# Reshaping a minibinder against a bacterial HMA domain protein

The starting design is a 76-residue minibinder that lies against an HMA domain-containing protein from a Deltaproteobacteria bacterium. All structures and binding outcomes here are computational predictions, with no measurements behind them.

Target: MVALNGHKQASKAEIGFETFPCEPCATEAGKLLQSLQGMIQITFDPAVERLAVFFDPKGVKIPSILATLQSFGLKPKVVSIASPIDQAAQQ

Starting design: NNSGSFEIFLKVSKEVVEEAKERVEKFGDYLDVEELIEMAKIQVRFALMDGKISKRQAEIIVKEAEKVIRELMAQQ

A model of the two together, with the target as the first chain:
């Protein structure tokens, strides 16, 4: 809650994979993603096979997120994007 | 052999272009043209890494996807 208020301009993307990474692979990929300037929060959810990323769109762009995942050997595909305006309506 | 590789090239080209069109439709309000082009390049890179296409074929597909993306985004 509080962290999201500090990132009022945060965008959200949901990313699927051809093959969802196992927990150790997701942990290492998450470390690489977290190192991107502008990343706020990263959640791998194996139950629905989705990666959710919250990020500052002025700091990091979606192709950079995908390229990072690709360099780790994953095959990501963007499922959805929500702008800061869309997410503000949820409050 | 080489004849099968040309058929795979055409299949990959069609897939990349069609998915690029879908991304413009779905995400064109959220992403600019350069971001959409980079996503197409990422998709082509998978086909290159999988050995389905050559480097020259990848360059051709990227140029076609870029053209399609720029045309569609200009219509919005």
């Amino acid at each position: 809650m509080v962290a999201l208020n500090g990132h009022k301009q945060a965008s959200k993307a949901e990313i699927g994979f051809e093959t969802f990474p196992c927990e150790p692979c997701a942990t290492e990929a998450g470390k690489l993603l977290q190192s991107l300037q502008g990343m706020i929060q990263i959640t791998f959810d194996p139950a629905v096979e989705r990666l959710a990323v919250f990020f500052d769109p002025k700091g990091v762009k979606i192709p950079s997120i995908l390229a990072t995942l690709q360099s780790f050997g994953l095959k990501p595909k963007v499922v959805s994007i929500a702008s800061p305006i869309d997410q503000a309506a949820q409050q | 052999n080489n004849s099968g590789s040309f058929e795979i090239f055409l299949k990959v080209s069609k897939e990349v272009v069609e998915e690029a069109k879908e991304r413009v439709e779905k995400f064109g309000d959220y992403l600019d043209v350069e971001e959409l082009i980079e996503m197409a390049k990422i998709q082509v890179r998978f086909a290159l890494m999988d050995g389905k296409i050559s480097k020259r074929q990848a360059e051709i597909i990227v140029k076609e996807a870029e053209k399609v993306i720029r045309e569609l985004m200009a219509q919005q």

The binder's first helix brings Phe27 and Tyr30 to the target strand around Val78 to Ile81, and Leu31, in the following loop, meets the target's Ile62 and Ile81. Its second helix runs along the target helix bearing Pro63, Leu66, Ala67 and Gln70. Farther along, the binder's Asp50 forms a salt bridge with the target's Lys75.

Each mutant is built on, and compared with, the template: the best design so far. Substituted residues always belong to the binder, and the partners they touch belong to the target.

## Tyr30→Leu/Leu31→Phe/Ile42→Leu

Tyr30 rests against Ile81 and Ser83 and hydrogen bonds to Asp86, while Leu31 touches Ile62 and Ile81. Ile42, in the second helix, sits on Pro63, Leu66 and Ala67, with a backbone hydrogen bond to Gln70.

Predicted binding is greatly reduced, and no reliable binding mode emerges. All three new side chains are hydrophobic, so altered shape or the missing tyrosine hydroxyl may be responsible.

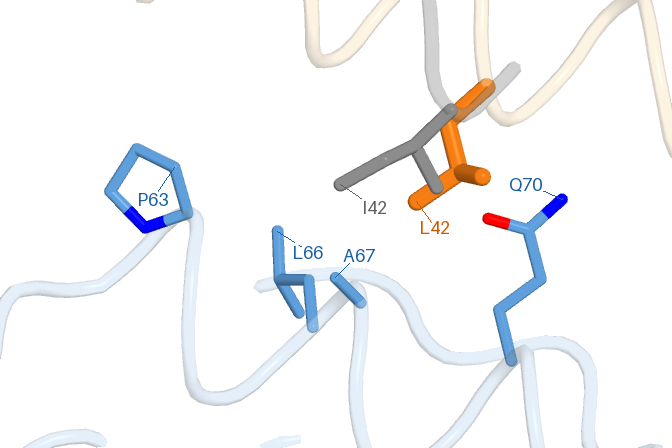
Ile42→Leu beside the target's Pro63, Leu66, Ala67 and Gln70, with the old side chain gray, the new one orange and target residues blue. The close-ups each come from a single predicted structure, whose polar contacts are dashed; some don't hold up in repeat predictions, and the text doesn't count them.

## Phe27→Leu/Tyr30→Phe/Glu35→Ser

Phe27 covers the strand from Val78 to Ile81, Tyr30 reaches Asp86, and Glu35, in the second helix, lies against Lys61 and Pro63.

This mutant ranks far worse and cannot be placed with confidence. It gives up an aromatic ring, a hydroxyl and a negative charge at once, and any of these could matter.

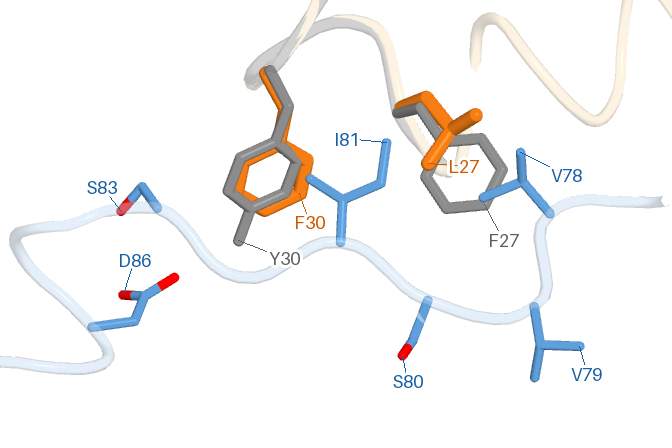
Phe27→Leu/Tyr30→Phe overlaid on the template's pose, with the target's Val78 to Ile81, Ser83 and Asp86.

## Glu19→Asp/Phe27→Tyr/Ile42→His

Glu19, in the first helix, only grazes Lys77. Phe27 lies on the strand and Ile42 on the target helix.

The combination is expected to reduce affinity sharply, and its pose is uncertain. Adding polar groups at two largely nonpolar contacts is a plausible cause, since burying them costs their hydrogen bonds to water.

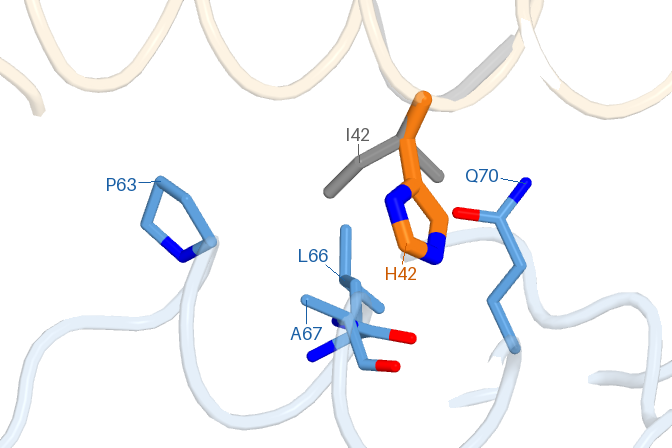
Ile42→His overlaid on the template's pose, near the target's Pro63, Leu66, Ala67 and Gln70.

## Tyr30→Asn/Ile42→Met/Phe46→Met

Tyr30 contacts Ile81, Ser83 and Asp86, and Ile42 meets the target helix. One turn beyond it, Phe46 touches Gln70, Leu74, Lys75 and Pro76.

Predicted binding falls steeply, leaving no dependable pose. Flexible methionines may fit less snugly, and asparagine has less reach than tyrosine, but these effects cannot be separated.

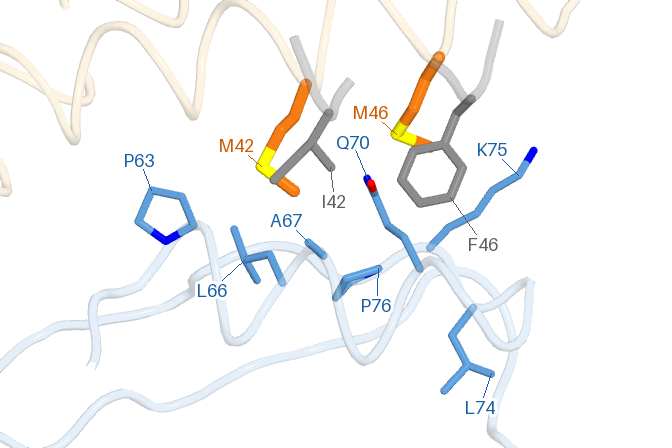
Ile42→Met/Phe46→Met with the target's Pro63, Leu66, Ala67, Gln70 and Leu74 to Pro76.

## Glu38→Lys

Glu38, in the second helix, leans on Pro63.

Reversing this one charge makes the design rank far worse, with no convincing placement on the target. A proline contact alone does not explain that. Lysine may be repelled by the target's Lys61, close to Pro63 in sequence, or may upset the binder's own charge balance.

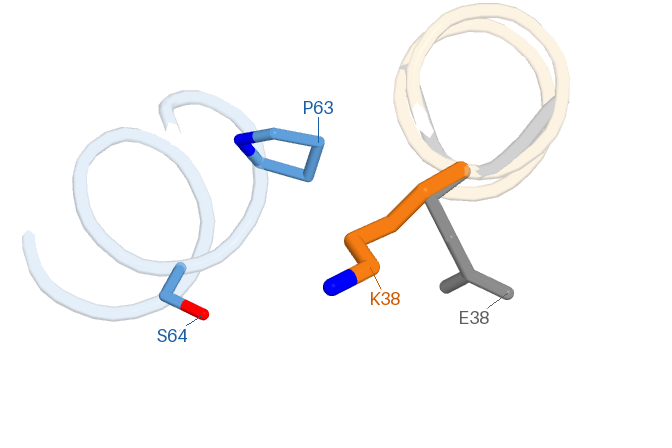
Glu38→Lys overlaid on the template's pose, beside the target's Pro63 and Ser64.

## Leu31→Met/Ile42→Ala/Phe46→Trp

Leu31 bridges Ile62 and Ile81, Ile42 covers Pro63, Leu66 and Ala67, and Phe46 spans Gln70 and Leu74 to Pro76.

Predicted binding is much reduced, and the complex becomes uncertain. Alanine could leave a gap against the target helix while tryptophan crowds the neighboring loop, though methionine may also contribute.

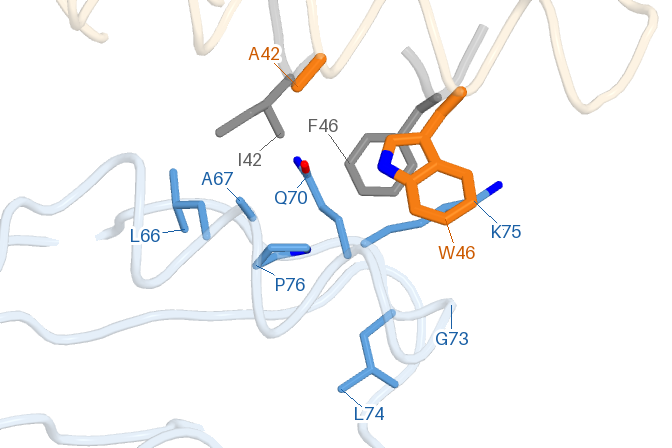
Phe46→Trp/Ile42→Ala with the target's Leu66, Ala67, Gln70 and Gly73 to Pro76.

## Leu31→His

Leu31 reaches from the binder's loop to two isoleucines, Ile62 and Ile81.

Histidine here is expected to reduce affinity greatly, and no trustworthy pose remains. As the only substitution, it carries the result. A flat, polar ring is probably a poor partner for these branched hydrocarbon side chains.

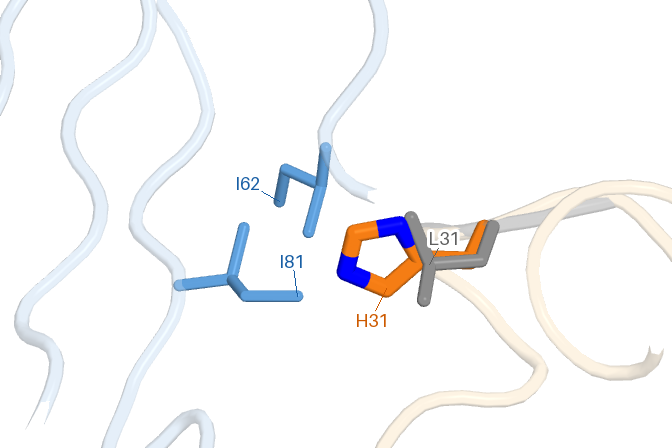
Leu31→His overlaid on the template's pose, with the target's Ile62 and Ile81.

## Phe46→Ile

Phe46 lies across Gln70 and the stretch from Leu74 to Pro76.

The mutant ranks worse, though it still docks. Ile46 keeps Gln70 and Lys75 but loses Leu74 and Pro76, and the binder's Ile42 trades its backbone hydrogen bond to Gln70 for simple contact. Isoleucine seems to surrender surface without offering a polar interaction in return.

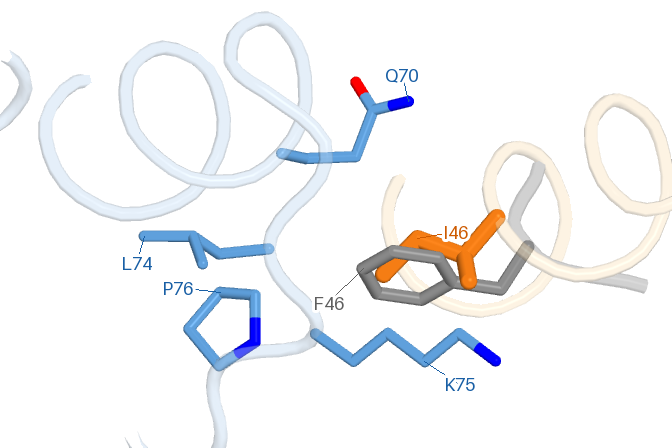
Phe46→Ile beside the target's Gln70, Leu74, Lys75 and Pro76.

## Phe27→Trp/Ile42→Val/Arg45→Ser

Phe27 sits on the strand, Ile42 on the target helix, and Arg45, in the second helix, against Gln70.

Predicted binding drops heavily, with no clear docking arrangement. Tryptophan may be too bulky for the strand, or the two shorter side chains may leave the target helix poorly covered.

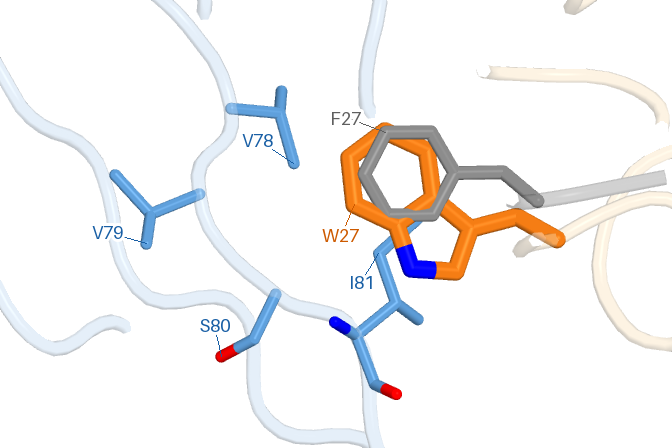
Phe27→Trp with the target's Val78, Val79, Ser80 and Ile81.

## Phe9→Met

Phe9 lies early in the first helix and has no lasting contact with the target.

Predicted binding is improved, and this mutant becomes the template. Met9 also stays off the interface, so contacts do not explain the gain. An indirect effect on the binder's fold is possible.

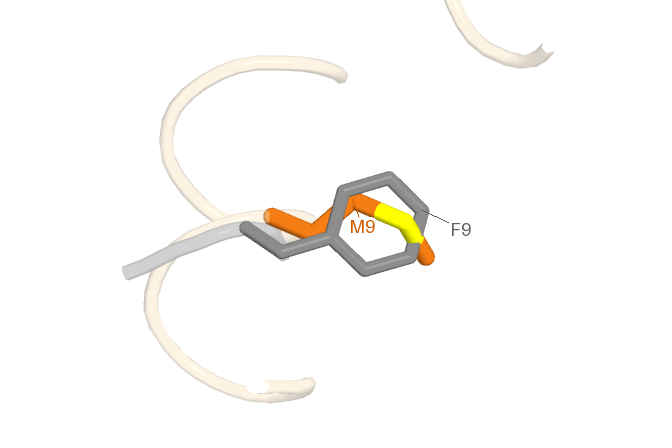
Phe9→Met, with no target residue close enough to be drawn.

## Leu10→Arg/Ser13→Glu/Tyr30→His

Leu10 and Ser13, in the first helix, make no persistent target contact. Tyr30 touches Ile81 and Ser83 and hydrogen bonds to Asp86.

This mutant ranks better, and all three substitutions join Met9 in the template. His30 contacts only Ile81, while Arg10 and Glu13 remain away from the target, so the interface offers no obvious explanation. The opposite charges, about a turn apart, might stabilize the helix, but no single substitution can be credited.

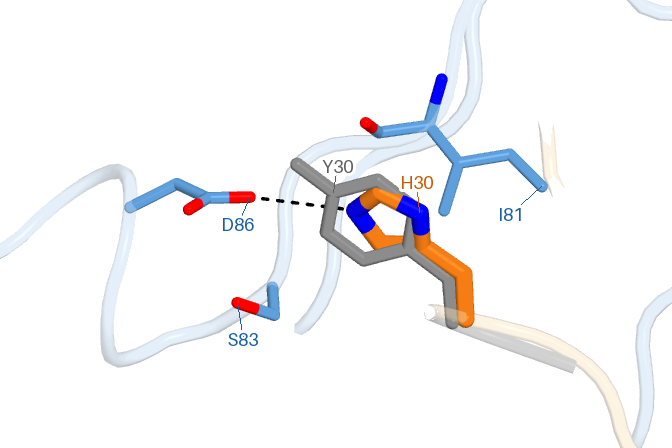
Tyr30→His near the target's Ile81, Ser83 and Asp86.

## Glu19→Trp/His30→Ser/Met39→Ser

Glu19 brushes Lys77, His30 rests on Ile81, and Met39, in the second helix, touches Leu66 and Val78.

Affinity is expected to fall greatly, and the binder finds no well-defined position. Met39 links the target's helix and strand, so serine could leave a hydrophobic gap there. Losing the histidine ring or the charge near Lys77 may also count.

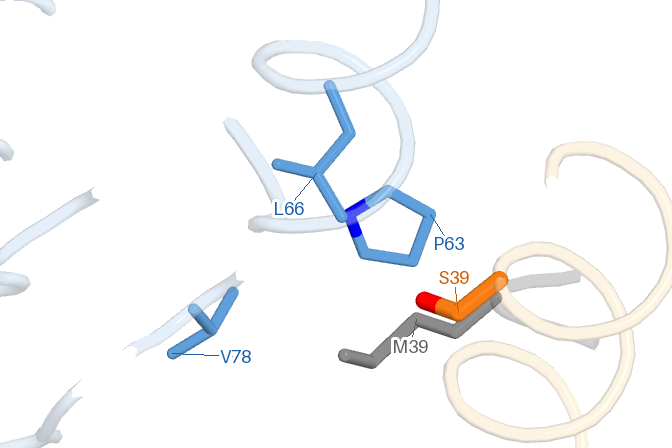
Met39→Ser overlaid on the template's pose, with the target's Pro63, Leu66 and Val78.

## Glu35→Asp/Phe46→Gln/Gly51→Asn

Glu35 lies against Lys61 and Pro63, and Phe46 now touches Gln70, Lys75 and Pro76. Gly51, in the loop after the second helix, has no regular partner on the target.

Predicted binding is improved, making this the new template. Asp35 keeps Pro63, and Asn51 stays clear of the target. Gln46 hydrogen bonds to Gln70 and still touches Lys75, while the binder's Met49 gains contact with Gln70. Glutamine's amide may supply the polar pairing that isoleucine could not, although the gain belongs to the three substitutions together.

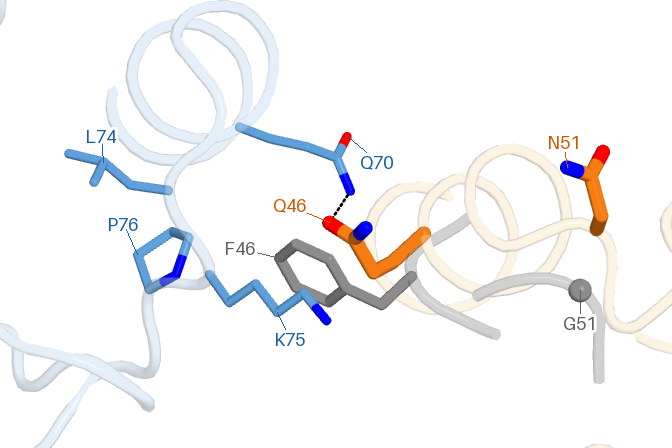
Phe46→Gln/Gly51→Asn with the target's Gln70, Leu74, Lys75 and Pro76.

## Phe27→Leu/His30→Arg/Asp35→Asn

In this template, Phe27 contacts Val78, Ser80 and Ile81, and Asp35 touches Pro63. His30 rests on Ile81 and now hydrogen bonds to both its backbone and Asp86.

The mutant ranks far worse, and its placement is unreliable. Arginine could pair with Asp86 in principle, but may not reproduce histidine's compact geometry. The lost ring at 27 and charge at 35 are also suspects.

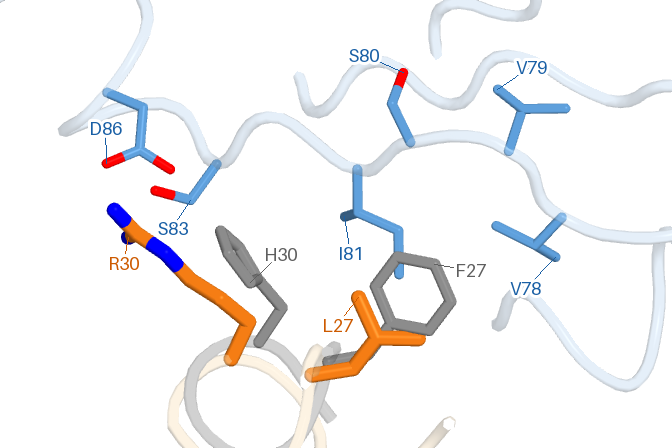
His30→Arg/Phe27→Leu overlaid on the template's pose, with the target's Val78 to Ile81, Ser83 and Asp86.

## Phe27→Leu/Leu31→Ala/Ile42→Met

Phe27 and Leu31 flank Ile81, with Leu31 also reaching Ile62, while Ile42 sits on Pro63, Leu66 and Ala67.

Predicted binding is severely reduced, with no credible pose. Shrinking two side chains around Ile81 while reshaping a third probably loosens the hydrophobic center of the interface.

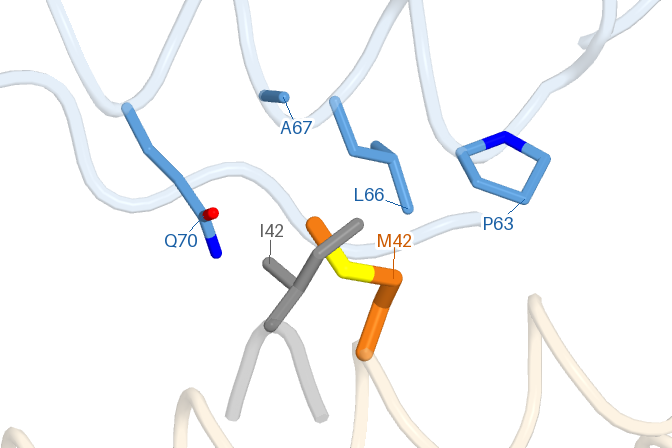
Ile42→Met beside the target's Pro63, Leu66, Ala67 and Gln70.

## Phe27→Glu/Asp35→Asn/Arg45→Tyr

Phe27 covers the strand, Asp35 meets Pro63, and Arg45 now hydrogen bonds to Gln70 as well as lying against it.

This combination ranks far worse and yields no settled binding mode. A carboxylate against Val78 and Ile81 is likely to be costly, though the other substitutions also remove charges from the interface.

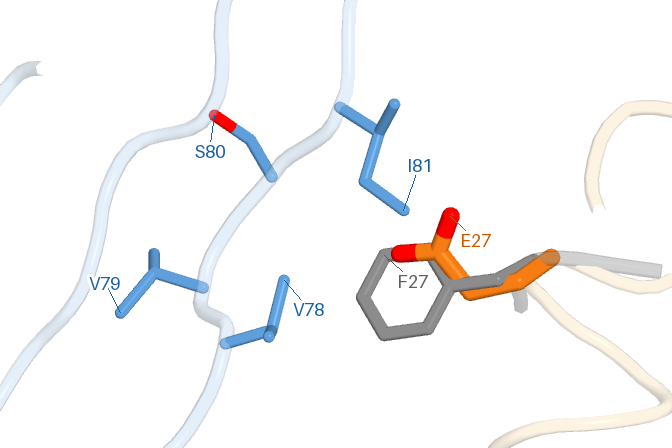
Phe27→Glu overlaid on the template's pose, with the target's Val78 to Ile81.

## Glu38→Asp

Glu38 still leans on Pro63.

Predicted binding is essentially unchanged, and the template keeps its glutamate. Asp38 maintains the Pro63 contact. Together with the earlier lysine mutant, this suggests that charge matters more here than length.

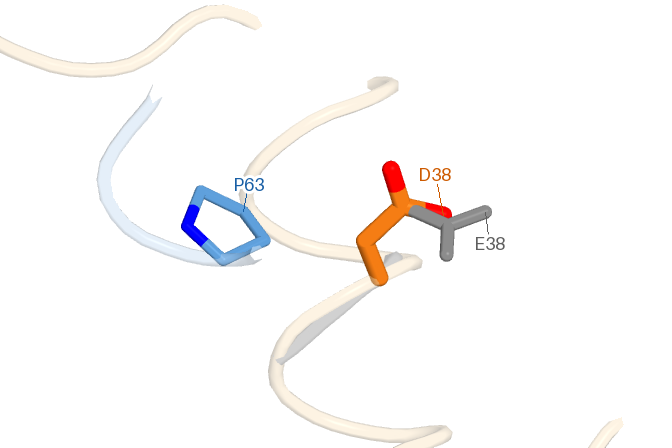
Glu38→Asp beside the target's Pro63.

## The final design

The best design carries Phe9→Met/Leu10→Arg/Ser13→Glu/Tyr30→His/Glu35→Asp/Phe46→Gln/Gly51→Asn. It ranks far better than the start, and its interface is predicted with confidence.

Final sequence: NNSGSFEIMRKVEKEVVEEAKERVEKFGDHLDVEDLIEMAKIQVRQALMDNKISKRQAEIIVKEAEKVIRELMAQQ

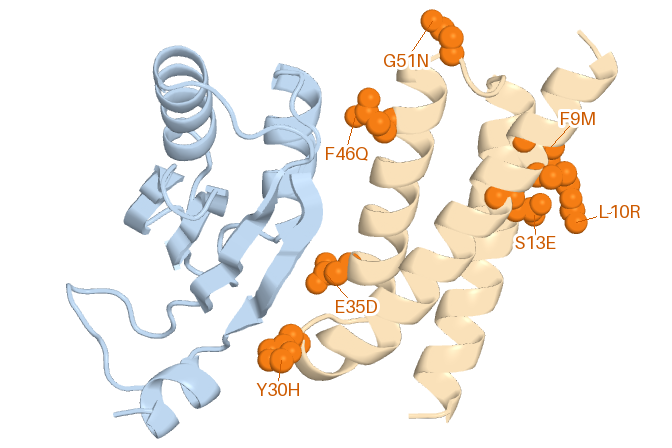
The final complex, with the target pale blue, the binder pale orange and side chains that differ from the start as orange spheres.

## What this target wants from a binder

The predictions favor a closely fitted hydrophobic center. The binder's Phe27 covers the target's Val78, Ser80 and Ile81, Leu31 joins Ile62 to Ile81, Met39 joins Leu66 to Val78, and Ile42 sits on Pro63, Leu66 and Ala67. Every mutant altering one of these binder positions ranks far worse, although only Leu31→His does so in isolation.

Around that center, they favor polar partners. The binder's His30 hydrogen bonds to the target's Ile81 backbone and Asp86, while Arg45 and Gln46 hydrogen bond to Gln70, with Met49 alongside. The binder's Glu19 and Asp50 form salt bridges with the target's Lys77 and Lys75. Near the target's Pro63, the better designs keep acidic residues at binder positions 35 and 38, with glutamate or aspartate serving equally at 38.

The clearest things to avoid, on these predictions, are histidine at binder position 31, lysine at 38 and isoleucine at 46. Resizing the central hydrophobic side chains or making them polar also looks risky.